The site on the acetyltransferase YpeA posed a problem of mixed chemistry. A helix exposed a small hydrophobic patch among amide and charged side chains, with further charges on the neighbouring strand and loops. A binder had to cover the patch while leaving those polar groups either paired or in water.

Target sequence: MKIRPFETRDTDEVIMLWEACALTRPWNNPALDIQRKSALDDDLFLVGEKDGMIAGTVMAGYEGHRGWINYLAVAPSARHCGLGKQLMINVEARLLELGCPKINLQIRHGNDAVIAFYEAIGFSTDACVSMGKRLIPDA

Starting nanobody sequence: DVQLQESGGGLVQAGGSLRLSCAASGSIDSFDSMGWWRQAPGKEREFVARIYDDGRIKLADSVKGRFTISIDSAENTLALQMNRLKPEDTAVYYCFAVRNSLYWGQGTQVTVSS

Predicted structure:
């Protein structure tokens, strides 16, 4: 499995993958999310490639205090290959380079499978509440 | 299950050169990237250079123009060519590899005298 930065030619495949993984929602436009992230040019949006096809993604950020993970996706056909862990380790190496001391993420309530995945690679639940405020509606 | 072994460290005068090597126990082509970090006495470990499996290279600003990173697939080694060395380059240099984990070597001492 080859890990590399996202490229504009990957856009349609990545959106299709996110839809197949149920990561898209009516209130978020994935094409706009890709456009916004690409504009940052920060080497923290990675794809996993198998046989020339996109089999996984991870979108990370570093705001100077914490690293953040969004859009971790692995194609159902590639789930037995350890691609999710490989994507996360590649992002961790990049975040370490930036001096990032800790990585945070959000998991939808009741998603025990995703919680178990992150626990297996060294994450633990923080005792805090997650809050959000919409600034720009996508739809 | 991955072992990384550095060699080539030593004492050199300012302005001199050293070449570090890192041997891997498995195929070096199996890693997503490899590189070098260094740690000076009393300081945190810092990034020096990385080479990716597609040939892209990333260098710390402090070593650009002086250090070159390369992979020799035939010898199964990673190399760091260090030119125009300065006393502030004095550190333990660690080989580093990325795949299903972060892998670190034991380190090799580089000392640059004025």
């Amino acid at each position: 499995m080859k890990i590399r930065p996202f490229e504009t030619r990957d856009t349609d495949e990545v959106i299709m993958l996110w839809e197949a993984c149920a990561l898209t929602r009516p209130w978020n436009n994935p094409a706009l999310d890709i456009q916004r992230k690409s504009a940052l040019d920060d080497d923290l949006f990675l794809v996993g490639e198998k046989d020339g096809m996109i089999a996984g993604t991870v979108m990370a950020g570093y705001e100077g205090h914490r690293g953040w993970i969004n859009y971790l996706a692995v194609a159902p056909s590639a789930r037995h290959c350890g691609l999710g862990k490989q994507l996360m380790i590649n992002v961790e190496a990049r975040l370490l380079e930036l001096g990032c001391p800790k990585i945070n993420l959000q998991i939808r309530h009741g998603n025990d499978a995703v919680i178990a995945f992150y626990e297996a690679i060294g994450f633990s639940t923080d005792a805090c509440v997650s809050m959000g405020k919409r600034l720009i509606p996508d739809a | 299950d991955v072992q990384l072994q550095e060699s080539g460290g030593g004492l050199v005068q300012a302005g001199g050169s050293l070449r570090l090597s890192c041997a891997a126990s498995g195929s070096i082509d199996s890693f997503d990237s490899m590189g070098w970090w260094r740690q000076a006495p009393g300081k945190e470990r810092e990034f020096v250079a990385r080479i990716y499996d597609d040939g892209r290279i990333k260098l710390a600003d402090s070593v650009k123009g002086r250090f070159t990173i390369s992979i020799d697939s035939a010898e199964n080694t990673l190399a760091l060519q260090m030119n125009r060395l300065k006393p502030e380059d004095t550190a333990v240099y660690y080989c580093f590899a990325v795949r299903n984990s972060l892998y670190w070597g034991q380190g090799t001492q580089v000392t640059v005298s004025s």

All structures and binding outcomes here were computed, with no experimental affinity data behind them. Residues are numbered sequentially along each chain, not by an antibody scheme.

The starting nanobody served as the first lead. Its CDR3 residues Val98 and Leu102 covered target Ile89 and Ala93, and its framework Trp37 lay against target Leu96 and Glu97. In CDR2, Arg50 and Lys58 formed salt bridges with that glutamate, while Asp32 in CDR1 hydrogen-bonded to target Gln86 and Asn90.

## Design 1

Arg99Gln + Asn100Val + Leu102Phe altered CDR3. Arg99 and Asn100 had only grazed the target helix, whereas Leu102 had rested on its Ile89 and Ala93. Note on these mutations: predicted binding went down sharply. No reliable pose emerged. A rigid ring may have fitted poorly where leucine had sat, though the mutations were not tested separately.

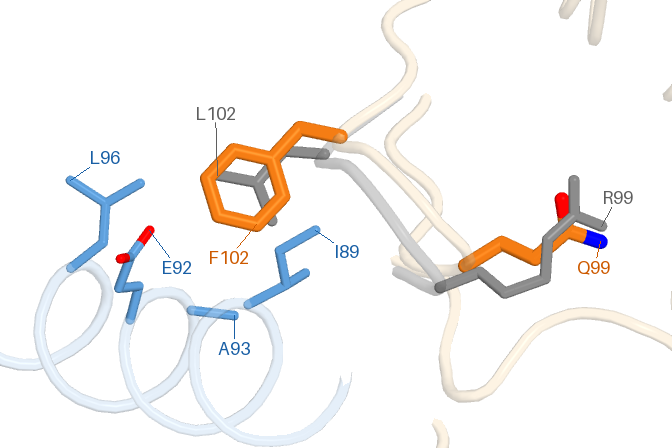
Leu102Phe and Arg99Gln near target Ile89, Glu92, Ala93 and Leu96, with old side chains in gray, new ones in orange and target residues in blue. The close-ups each come from a single predicted structure, whose polar contacts are dashed; the text follows the consensus of the predictions, so the two can differ.

## Design 2

Arg99Ser + Leu102Val shortened both the arginine skimming target Gln86, Ile89 and Asn90 and the leucine on the hydrophobic patch. With this variant, computed affinity decreased greatly relative to the current lead. The binder could not be placed with confidence, perhaps because valine was too short to reach the patch.

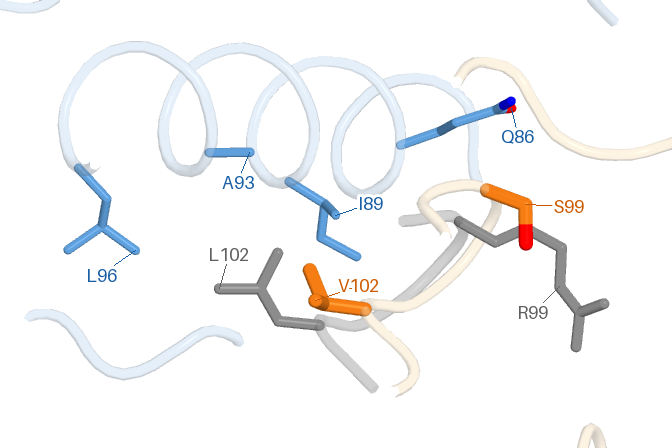
Arg99Ser and Leu102Val beside target Gln86, Ile89, Ala93 and Leu96.

## Design 3

Asp54Glu + Val98Leu lengthened two side chains. Asp54 had brushed target Lys2, and Val98 had nestled against target Ile89, Asn90 and Ala93. Following these mutations, the binder was expected to bind far less tightly. Its pose was uncertain. Valine may already have filled the space against the helix, making even a conservative enlargement costly.

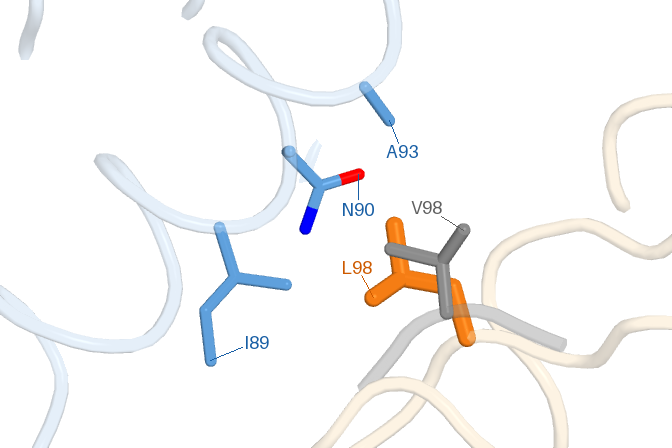
Val98Leu with target Ile89, Asn90 and Ala93.

## Design 4

In Asp53Ser + Arg56Gly + Phe96Pro, the main contact residue replaced was Arg56, which had lain on target Pro5 near the like charge of Arg94. Asp53 had grazed target Lys2, and Phe96 had no stable partner. The set likely made the nanobody a much looser binder in the model, and no dependable complex formed. Glycine and proline both alter backbone preferences, so either could have distorted a binding loop.

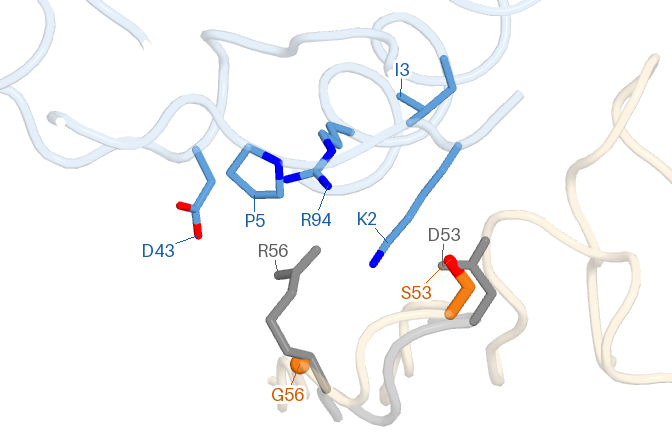
Arg56Gly and Asp53Ser near target Lys2, Pro5, Asp43 and Arg94.

## Design 5

Phe96Tyr + Val98Gly added a hydroxyl at a position without steady contact and removed the side chain that had met target Ile89, Asn90 and Ala93. Note on this pair: predicted binding fell steeply. The pose was unresolved. Glycine plausibly left a hydrophobic gap and made CDR3 more flexible.

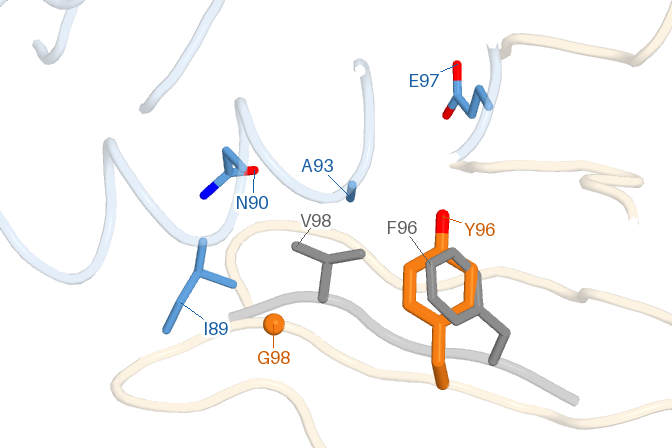
Val98Gly and Phe96Tyr with target Ile89, Asn90, Ala93 and Glu97.

## Design 6

Asp53Gln + Arg99Ser neutralized residues that had lightly touched target Lys2 and the helix, respectively. For this variant, modelled affinity decreased relative to the current lead.

Both new side chains stayed peripheral. Binder Asp32 gained packing and a backbone hydrogen bond at target Ile3, and binder Tyr52 hydrogen-bonded to target Asp43, while binder Arg50 left target Ala93. These shifts did not clearly explain the decline. Because a pose survived with Arg99Ser here, Leu102Val seemed the likelier cause of the larger loss in design 2.

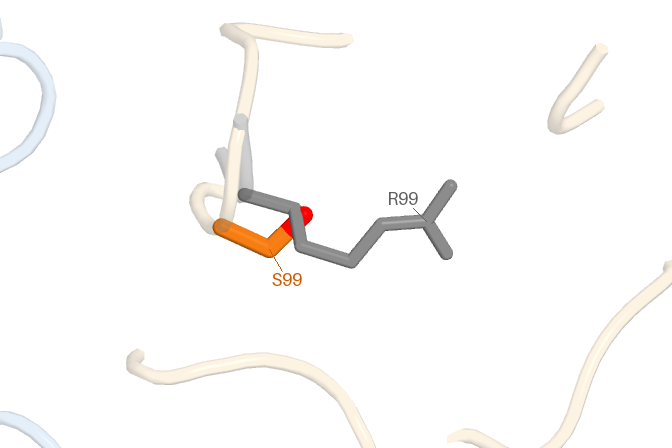
Arg99Ser, with no target residue near enough to be drawn.

## Design 7

Asp32Val + Tyr52Ser + Leu102Met spanned all three CDRs. Asp32 had hydrogen-bonded to target Gln86 and Asn90, Tyr52 had leaned on target Arg94, and Leu102 had covered target Ile89 and Ala93. Following these mutations, the binder was predicted to bind about as tightly as the current lead, which was retained.

Val32 still touched target Asn90 but lost the hydrogen bonds, and Ser52 scarcely reached target Arg94. Met102 lay across target Glu92, Ala93 and Leu96, and binder Arg50 gained a salt bridge to target Asp43. Gains and losses may have cancelled.

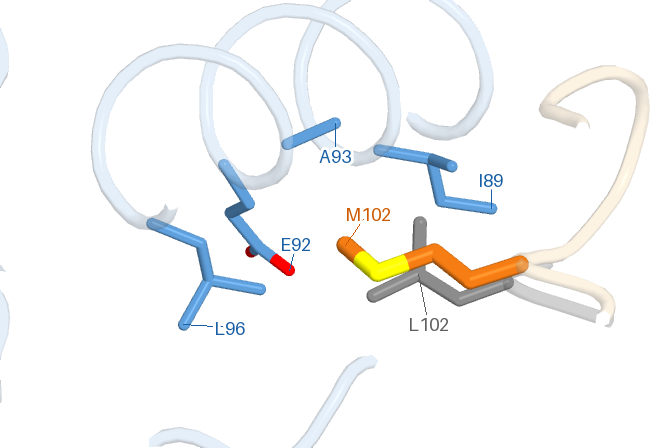
Leu102Met beside target Ile89, Glu92, Ala93 and Leu96.

## Design 8

Arg50Phe + Ser101Tyr introduced two aromatic rings. Arg50 had contacted target Ala93 and paired with Glu97, while Ser101 had skirted target Lys85 and Ile89. By prediction, the pair likely made a far looser binder than the current lead. No credible pose remained. Phenylalanine could not replace the salt bridge, a reasonable source of the loss.

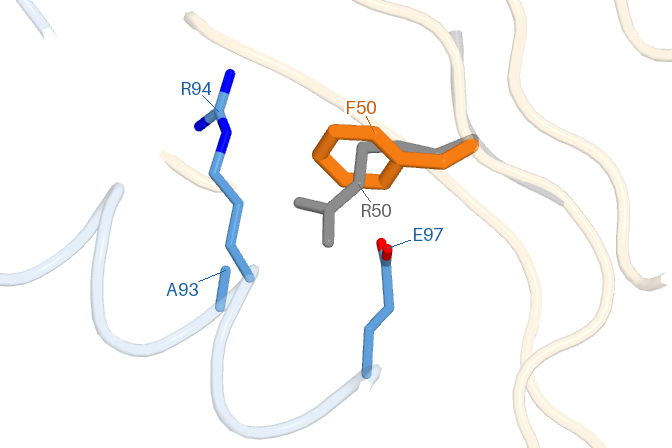
Arg50Phe, laid onto the earlier design's pose, with target Ala93, Arg94 and Glu97.

## Design 9

Phe96Trp + Val98Leu enlarged a residue lacking steady contact and the valine seated on target Ile89, Asn90 and Ala93. Note on these mutations: computed binding dropped heavily. The placement was again unreliable. Val98Leu was shared with design 3, strengthening the suspicion of crowding, although tryptophan could have contributed.

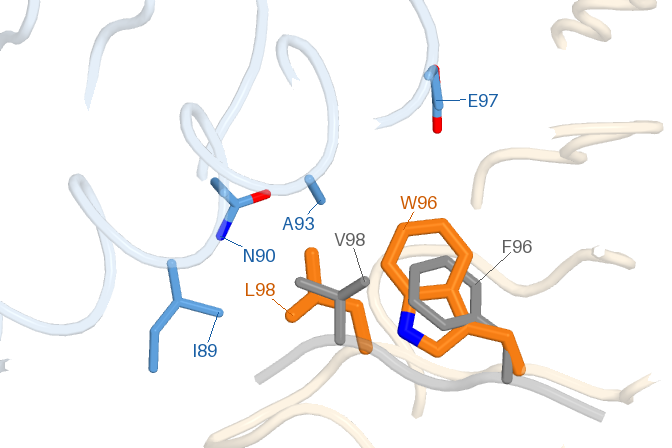
Val98Leu and Phe96Trp near target Ile89, Asn90, Ala93 and Glu97.

## Design 10

Val98Phe + Arg99Thr replaced the same helix-facing valine and its lightly engaged neighbour. With this variant, predicted affinity decreased severely relative to the current lead. There was no trustworthy pose to inspect, but a phenyl ring probably needed more room than the helix surface allowed.

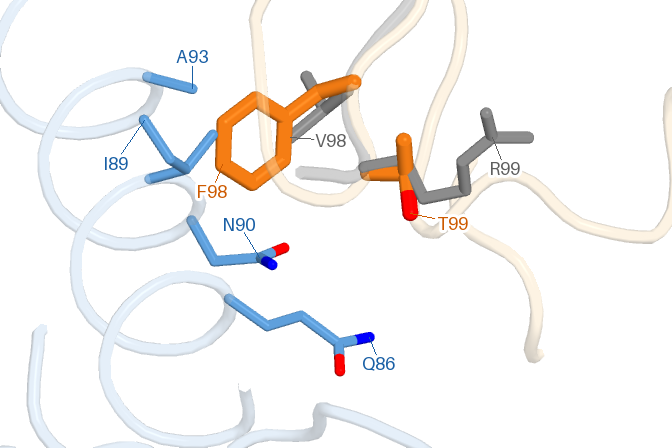
Val98Phe and Arg99Thr, overlaid on the earlier design's pose, with target Gln86, Ile89, Asn90 and Ala93.

## Design 11

Phe96Val + Leu102Met changed the phenylalanine with no lasting target contact and the leucine on target Ile89 and Ala93. Following these mutations, the binder was expected to bind more tightly, and it became the current lead.

Met102 settled on target Ala93 and Leu96, and binder Arg50 added packing against target Glu97. Flexible, unbranched methionine may have followed the helix better, reaching Leu96 as in design 7. Val96 still made no steady contact but could have helped indirectly.

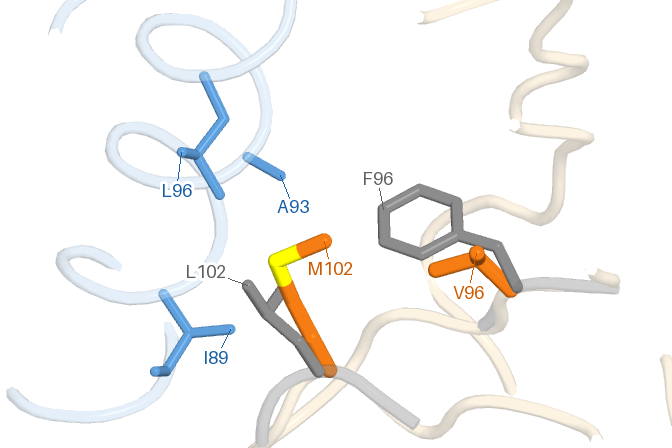
Leu102Met and Phe96Val with target Ile89, Ala93 and Leu96.

## Design 12

Arg50Tyr + Tyr52Thr + Arg99Tyr was built on design 11. There Arg50 had paired with target Glu97, Tyr52 had rested on target Arg94, and Arg99 had brushed the helix. The set likely made a much looser binder, as modelled, with no convincing pose. Losing the positive charge beside target Glu97 was a plausible cause, as in design 8.

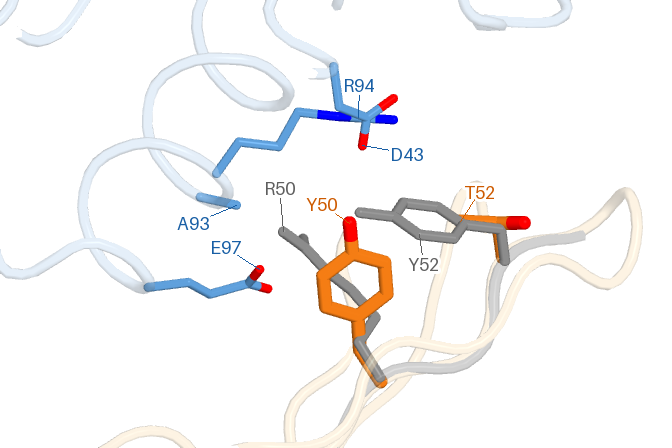
Arg50Tyr and Tyr52Thr, placed on the earlier design's pose, near target Asp43, Ala93, Arg94 and Glu97.

## Design 13

Arg50Thr + Val98Tyr replaced the arginine bridging to target Glu97 and the valine against target Ile89, Asn90 and Ala93. Note on this pair: predicted binding went far down. The complex was poorly defined. Lost charge pairing, added bulk or both could have been responsible.

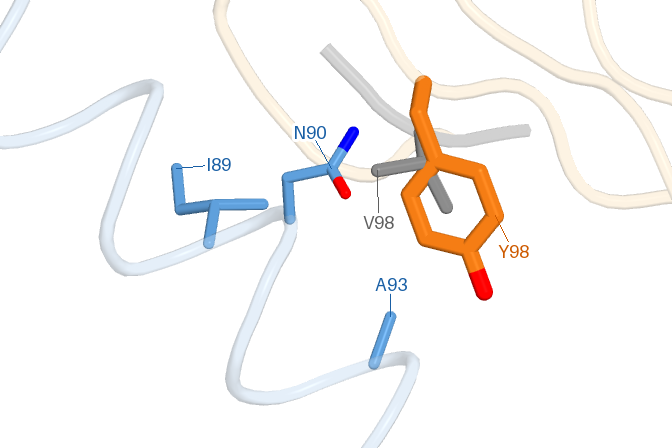
Val98Tyr beside target Ile89, Asn90 and Ala93.

## Design 14

Asp29Ser + Asp53Ser removed two negative charges. In the current lead, Asp29 had no steady partner, while Asp53 had formed a salt bridge with target Lys2. For this variant, computed affinity increased, and both mutations were carried forward.

Ser53 hardly touched target Lys2, but Ser29 made a backbone hydrogen bond with it. Binder Asp32 hydrogen-bonded to the backbone of target Ile3, and binder Ser33 to target Arg94. Binder Arg50 gained a salt bridge to target Asp43, while binder Lys58 lost its own to target Glu97. The small serines may have let the polar contacts rearrange favorably. Asp53Ser now looked an unlikely sole cause of the loss in design 4.

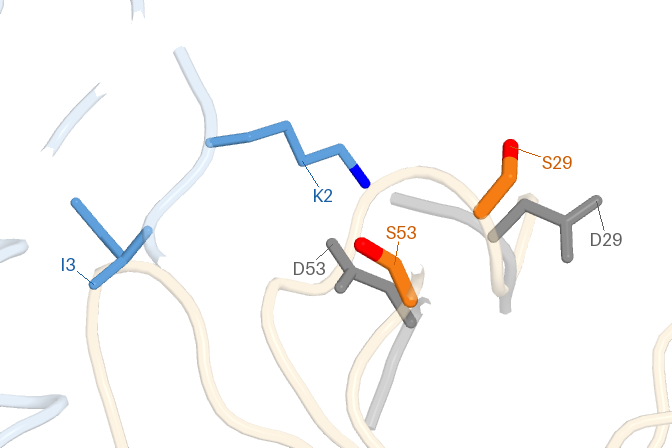
Asp53Ser and Asp29Ser with target Lys2 and Ile3.

## Design 15

Ser30Asp + Tyr52Ser + Arg99Leu was made on design 14. Tyr52 had lain against target Pro5 and Arg94, hydrogen-bonding to the latter. Ser30 had grazed target Lys2, and Arg99 the helix. By prediction, these mutations likely made a tighter binder, which became the current lead.

None of the new side chains engaged the target closely, and binder Ser33 lost its hydrogen bond. However, binder Arg50 regained packing on target Glu97, binder Lys58 recovered its salt bridge there, and binder Arg56 no longer sat near target Arg4. The benefit was perhaps indirect, arising from better charge pairing.

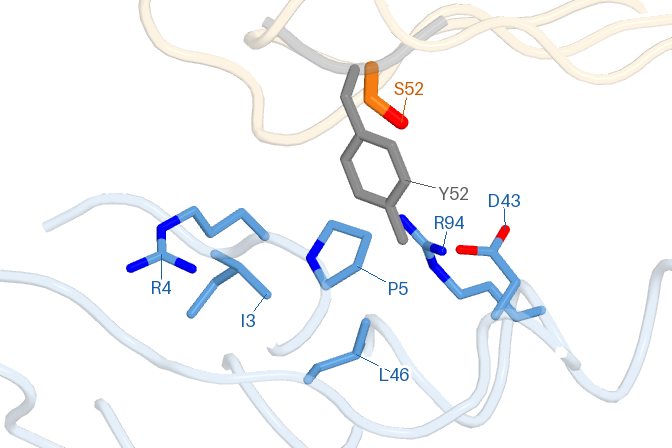
Tyr52Ser near target Arg4, Pro5, Asp43 and Arg94.

## What the target favored

Design 15 was the best overall, with a confidently modelled interface and far better predicted binding than the start. It carried Asp29Ser + Ser30Asp + Tyr52Ser + Asp53Ser + Phe96Val + Arg99Leu + Leu102Met.

Final sequence: DVQLQESGGGLVQAGGSLRLSCAASGSISDFDSMGWWRQAPGKEREFVARISSDGRIKLADSVKGRFTISIDSAENTLALQMNRLKPEDTAVYYCVAVLNSMYWGQGTQVTVSS

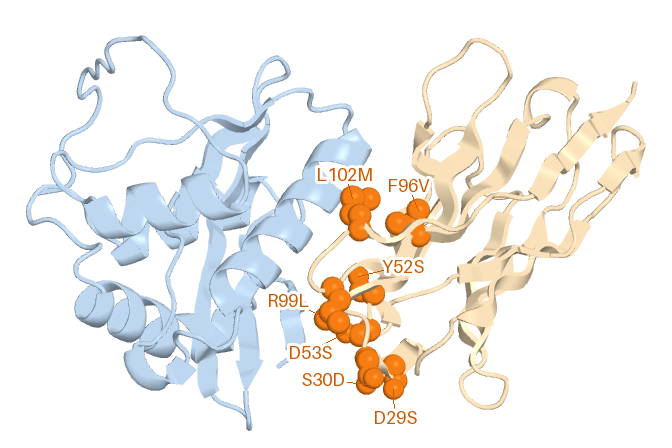
The final complex, with the target in pale blue, the binder in pale orange and side chains differing from the start as orange spheres.

The predictions favored closely fitted hydrophobic cover for the helix: binder Val98 on target Asn90 and Ala93, flexible Met102 on target Ala93 and Leu96, and framework Trp37 and Phe47 against target Glu97. Around it, they favored complementary polar groups. Binder Arg50 paired with target Asp43 and Glu97, Lys58 with target Glu97, and Arg56 with target Glu7, while Asp32 hydrogen-bonded to target Gln86 and Asn90. Serine sufficed at binder positions 52 and 53.

Because mutations always came in groups, individual effects remained inferences. Still, every design that replaced binder Arg50, resized Val98, or put phenylalanine or valine at position 102 fared far worse. The predictions favored avoiding those changes and keeping a long cation at 50, a compact hydrophobe at 98 and a pliable hydrophobe at 102.